# Nanobody mutations against a Tindallia sporulation protein

The target is the Stage 0 sporulation protein A homolog from Tindallia.

Target sequence: MKILIAEDHHPSSYVLKKFLEIYGECTLVENGMDAVNSFLQSLKEGEGFDLICLDILMPKMDGLKTLQSIRKIQEKMKNENKKEPRIIMVTALEETDNIYKAFEEGCDAYLVKPYTKEKLEATLKKLDILPKEST

Starting nanobody, numbered sequentially along the chain: QVQLQESGGGLVQAGGSLRLSCAASGYTISSSSMGWYRQAPGKEREFVAAIFRRGPTYYADSVKGRFTISRDNAKNTVYLQMNSLKPEDTAVYYCAARISYDSGYLYWGQGTQVTVSS

Modelled complex:
Amino acid sequence: MKILIAEDHHPSSYVLKKFLEIYGECTLVENGMDAVNSFLQSLKEGEGFDLICLDILMPKMDGLKTLQSIRKIQEKMKNENKKEPRIIMVTALEETDNIYKAFEEGCDAYLVKPYTKEKLEATLKKLDILPKEST
Amino acid sequence: QVQLQESGGGLVQAGGSLRLSCAASGYTISSSSMGWYRQAPGKEREFVAAIFRRGPTYYADSVKGRFTISRDNAKNTVYLQMNSLKPEDTAVYYCAARISYDSGYLYWGQGTQVTVSS
């Protein structure tokens, strides 16, 4: 599966990439604008991403605006045999208003940093995202 | 054409229960987020509960533990189970749905009156 990770904090993005490598090929970007551009490029070259992980606090374009943009693009292309990505917000923001707004804009899960490997795995399982077979 | 129709309102004694239904037509509810809002006389419309496309639910603090939102995809219907009702819960209850991310607007039902007497 194809995975997009949008996170400007390099240690956080590296840890997440290490956890997710057993699920698929990871693409890392450092801001919301590059996340939207990577998503658009993936639709030009194929079926898009299966999983997108977004931090909210990012330069140029925050993760909530990034989420809005991705879902609007996906909706316009729903009849073009493109994947519907599962979107996880992975962020230090834990305020109730941010969580509600993220789900209202169409995220599938919300994971507050710091998180355990077990919490990430449970979140992925709820979204029917399983590691590559047996290794 | 998208239509949302609430039912199940009425008069109930304090401490009682009601179940509201919101039947949807013109679209399939499993692909959208849906919610309940209420408006008491002289007050602004307020959020009550939501159910999101993947099943997570969210409740206003004033109803948490007493109300339960649920969805029956086969009947294309969302429910609000209201237990331990209080006079403060008296309001017109509205069903709402977000059908499109592009527009950002909610589609609304006509509302159903809930009256809780002491």

All structures, and every verdict on whether a mutation strengthens, weakens or maintains binding, are computed rather than measured.

## Round 1: R to P at position 53, R to N at position 54

With P53 and N54, the nanobody is about as likely to bind as before, by the model. Both CDR2 arginines originally form salt bridges with target D108, and R53 also pairs with target E84. The variant cannot be placed reliably, so contacts do not explain the tie. The starting sequence remains the working design.

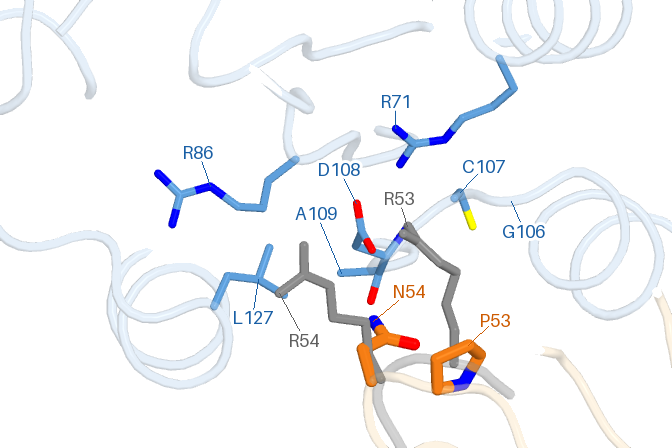
Mutations to P53 and N54 overlaid on the earlier pose near target R86 and D108, with old side chains gray, new ones orange and target residues blue. Each close-up shows one of several predicted models, with close polar atoms joined by dashes; the discussion ignores those that don't recur across predictions.

## Round 2: P to A at position 56, Y to L at position 58

A56 and L58 together are predicted to stabilize the complex greatly, and both enter the working design. A56 keeps proline's contact with target F103, while L58 reaches target I99 as well as Y100, suggesting that leucine fits this hydrophobic patch better. The pose shifts: binder S33 gains a hydrogen bond to target E104, and binder R54 takes over the salt bridge to target E84 from R53.

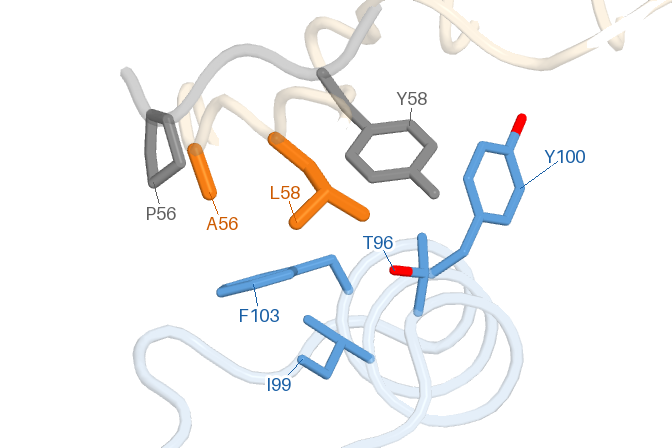
Mutations to A56 and L58 beside target I99, Y100 and F103.

## Round 3: A to W at position 50, F to Y at position 52

The model rates the variant with W50 and Y52 less likely to bind, and it is dropped. A50 only grazes target Y100, whereas W50 hydrogen-bonds to target E104. However, binder positions 47 and 52 lose their packing against target Y100, and L58 leaves target I99. The added bulk may cost more than the hydrogen bond repays.

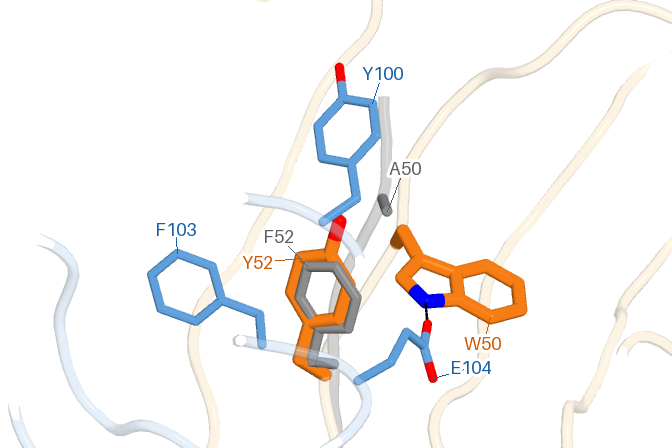
Mutations to W50 and Y52 with target Y100, F103 and E104.

## Round 4: L to Y at position 58, S to G at position 100

Restoring Y58 alongside G100 is predicted to destabilize the complex severely, so neither is kept. Y58 touches target T96 and I99 but gives up leucine's contact with target Y100, and binder R54 loses its hydrogen bond to the backbone of target G106. Binder position 100 makes no lasting contact either way, though glycine could loosen CDR3.

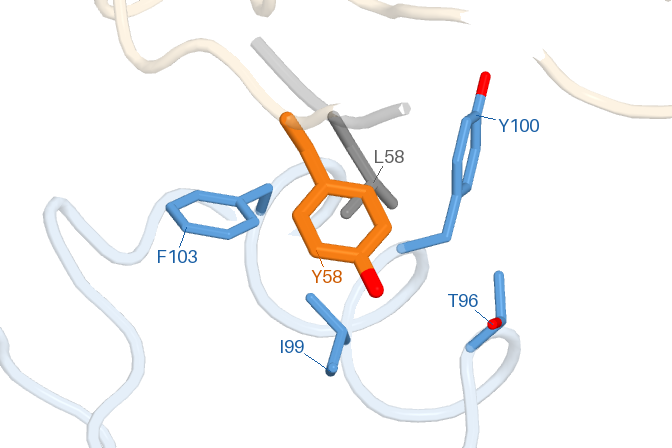
The mutation to Y58 beside target T96, I99 and Y100.

## Round 5: S to T at position 33, R to Y at position 54

By the model, T33 and Y54 make binding far less likely, and the working design stands. Tyrosine cannot reproduce R54's salt bridges to target E84 and D108, and threonine may disturb S33's hydrogen bond to target E104. No dependable pose emerges to confirm either explanation.

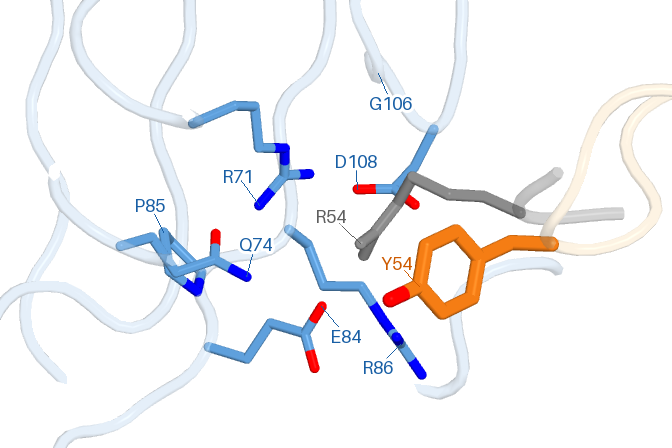
The mutation to Y54 overlaid on the earlier pose near target E84 and D108.

## Round 6: S to L at position 33, R to N at position 54

L33 with N54 is predicted to destabilize the complex and is set aside. The nanobody docks differently: L33 lies against target F103, G106 and C107, while N54 hydrogen-bonds to target T123 and the Y110 backbone. These contacts apparently fail to make up for the S33 hydrogen bond and R54 salt bridges.

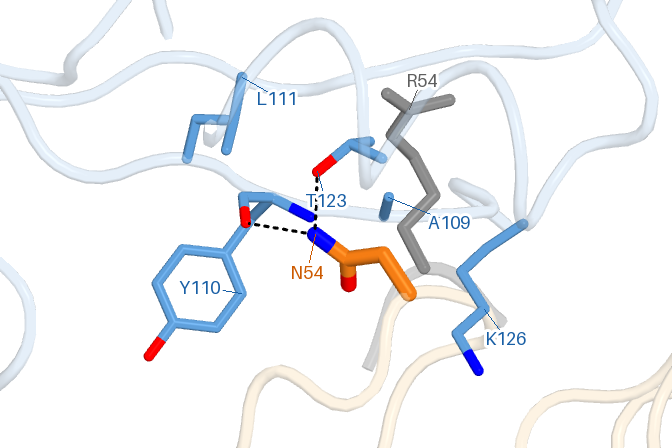
The mutation to N54 near target Y110 and T123, with the old binder overlaid on the new pose.

## Round 7: R to P at position 53, R to Y at position 54

Modelled binding becomes much less likely with P53 and Y54, which are discarded. In a different pose, P53 rests on target D108, and Y54 contacts target residues including Y110, T123 and K126. This packing seems a poor exchange for the salt bridges from R53 to target E104 and from R54 to target E84 and D108.

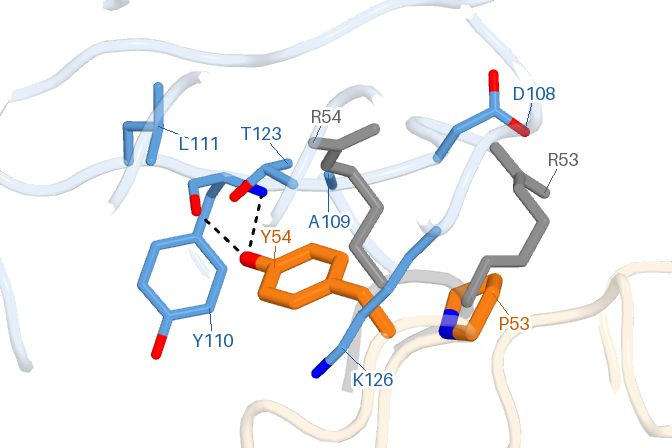
Mutations to P53 and Y54 near target D108, Y110 and K126, with the old binder overlaid on the new pose.

## Round 8: S to D at position 33, L to P at position 58

Strong destabilization is predicted for D33 with P58, and the pair is rejected. The variant's placement is uncertain. Aspartate would plausibly repel target E104, serine's former partner, and proline may distort the binder strand while removing leucine's packing against target I99 and Y100.

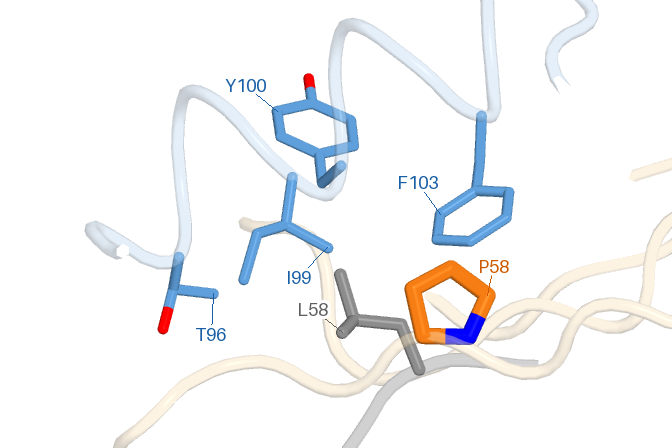
The mutation to P58 with target I99 and Y100.

## Round 9: R to V at position 53, L to Y at position 58

A nanobody carrying V53 and Y58 is far less likely to bind, by the model, and goes no further. Valine cannot keep R53's salt bridge to target E104, and tyrosine may again fit poorly at target I99 and Y100. The new contacts are unknown because no clear pose is found.

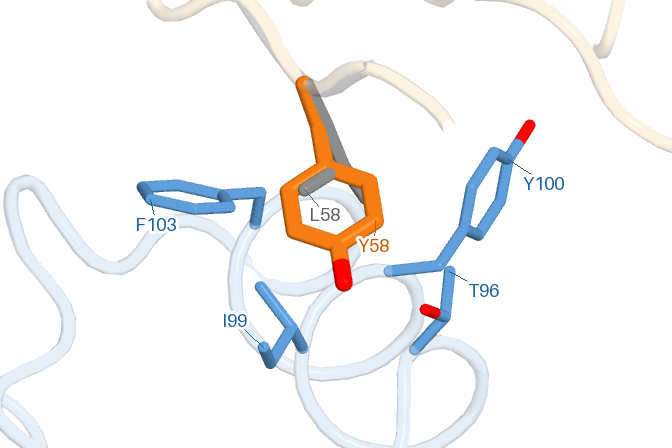
The mutation to Y58 overlaid on the earlier pose near target I99 and Y100.

## Round 10: R to W at position 53, A to L at position 56

W53 and L56 are predicted to destabilize the complex sharply, leaving the working design unchanged. Tryptophan removes the charge that pairs with target E104, and leucine may be too large where alanine meets target F103. Without a trustworthy pose, both reasons remain tentative.

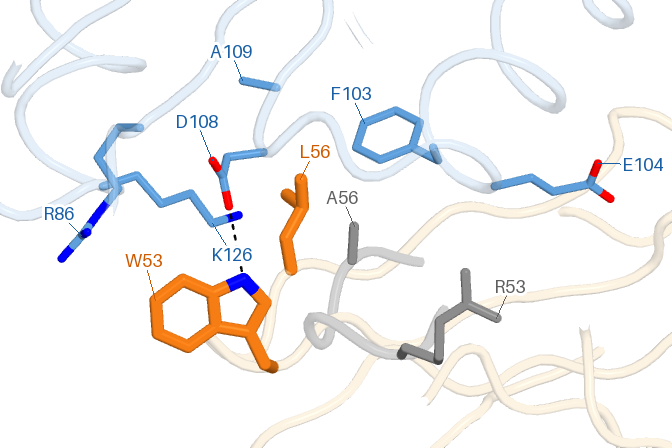
Mutations to W53 and L56 with target F103, E104 and D108.

## Round 11: A to W at position 50, R to E at position 54

The model finds binding much less likely with W50 and E54, and neither is retained. The pose is unresolved, but glutamate would put a negative charge where arginine pairs with target E84 and D108. Tryptophan may also crowd target Y100, which alanine only brushes.

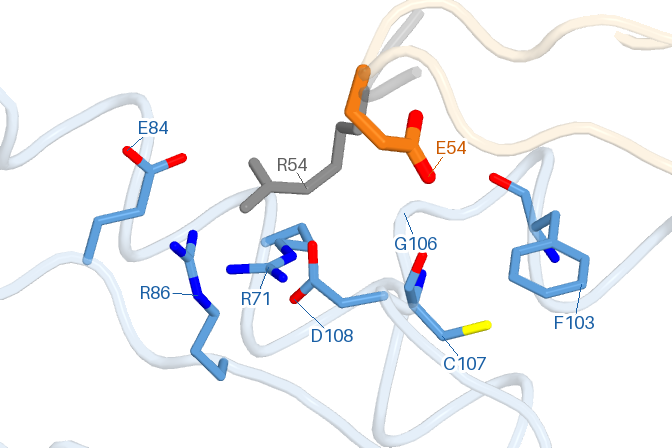
The mutation to E54 overlaid on the earlier pose near target E84 and D108.

## Round 12: S to T at position 31, A to P at position 56

T31 and the restored P56 are predicted to stabilize the complex and join the working design. P56 keeps alanine's contact with target F103, adds one with target D108, and may stiffen CDR2. Binder position 31 has no persistent contact before or after, so proline is the likelier contributor, though it is not tested alone.

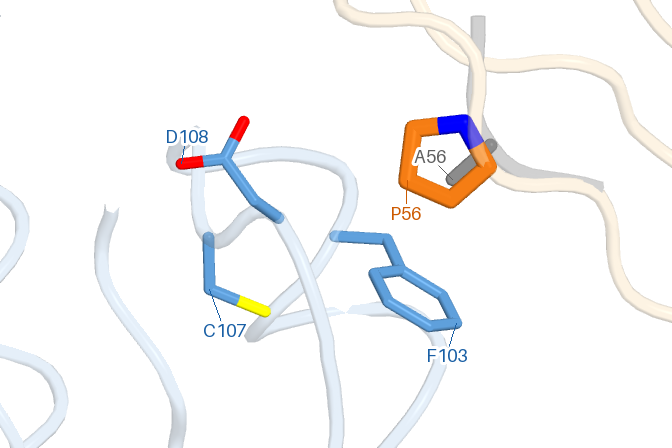
The mutation to P56 beside target F103, C107 and D108.

## Round 13: F to M at position 52, D to L at position 102

Combining M52 and L102 is predicted to destabilize the complex greatly, so the variant is dropped. F52 spans target Y100, F103 and E104, whereas methionine reaches only F103. L102 gains packing against target K72, E75 and K76, but the pose shifts and binder S33 loses its hydrogen bond to target E104. The aromatic ring may help hold the interface in register.

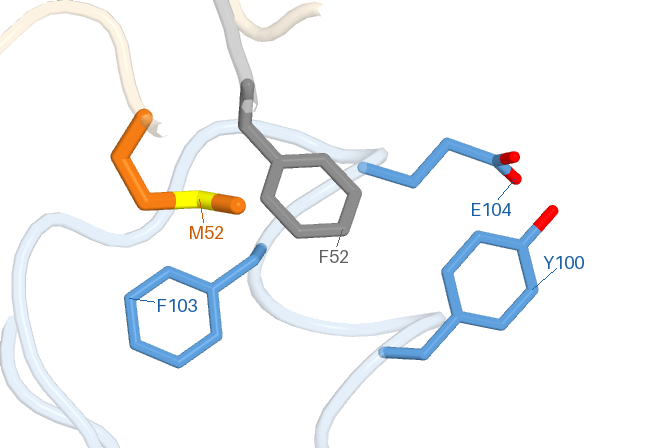
The mutation to M52 with target Y100, F103 and E104.

## Round 14: T to S at position 31, Y to K at position 101

With S31 and K101, the nanobody is more likely to bind, by the model, and becomes the working design. Y101 lies against target Q68, E104 and E105 and hydrogen-bonds to E105, while K101 has no regular partner, nor does either residue at binder position 31. The contacts do not explain the gain.

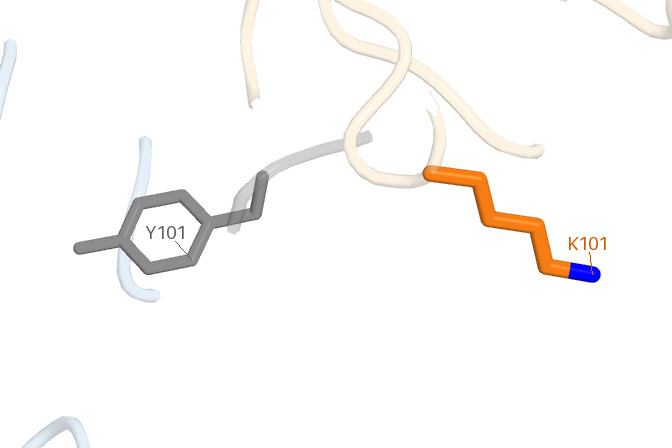
The mutation to K101, with the old binder overlaid on the new pose and no target residue close enough to draw.

## Round 15: R to K at position 54, P to L at position 56

K54 and L56 bring a large predicted destabilization and are not adopted. No convincing pose results. Lysine keeps the charge but may be unable to engage target E84, D108 and the G106 backbone at once, as arginine does. Leucine may also fit poorly in proline's place against target F103 and D108.

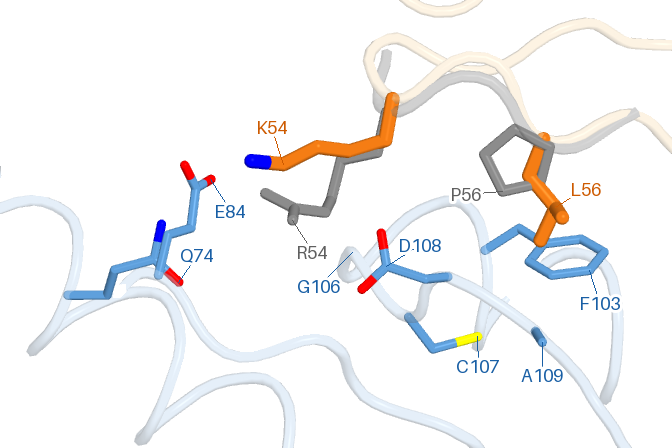
Mutations to K54 and L56 overlaid on the earlier pose near target E84, F103 and D108.

## The final design and what the predictions favor

The best design is the one from round 14: QVQLQESGGGLVQAGGSLRLSCAASGYTISSSSMGWYRQAPGKEREFVAAIFRRGPTLYADSVKGRFTISRDNAKNTVYLQMNSLKPEDTAVYYCAARISKDSGYLYWGQGTQVTVSS

Its net mutations are Y to L at position 58 and Y to K at position 101. By the model, it is far more likely to bind than the starting nanobody, and its interface is predicted with confidence.

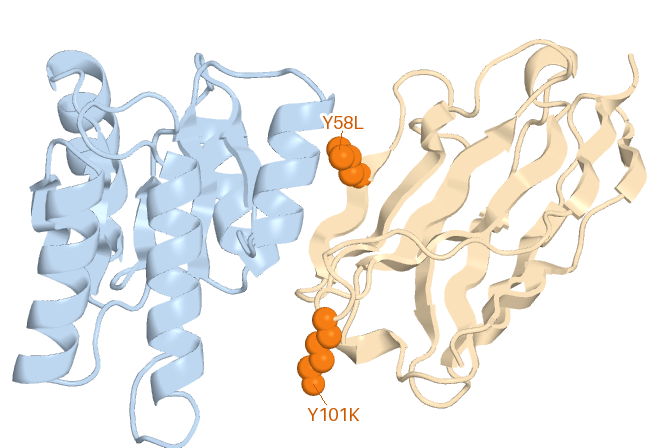
The final complex, with the target pale blue, the binder pale orange and the mutated L58 and K101 side chains as orange spheres.

The predictions favor a binder that covers the target's helical patch of T96, I99, Y100 and F103 with closely fitting hydrophobic side chains: phenylalanine at positions 47 and 52, proline or alanine at 56, and leucine at 58. Beside that patch, they favor arginine at binder position 54 to engage target E84, D108 and the G106 backbone. Target E104 is met by a small hydrogen-bonding serine at binder position 33 and by packing from binder R98. Binder position 101 needs no direct contact.

Once L58 is present, every variant that replaces binder S33, F52, R53, R54 or L58 fares worse, although paired mutations leave individual blame uncertain. The predictions argue against acidic residues at binder positions 33 and 54, bulky ones at 50 and 56, and new contacts gained at the expense of packing against target Y100 or the salt bridges of binder R54.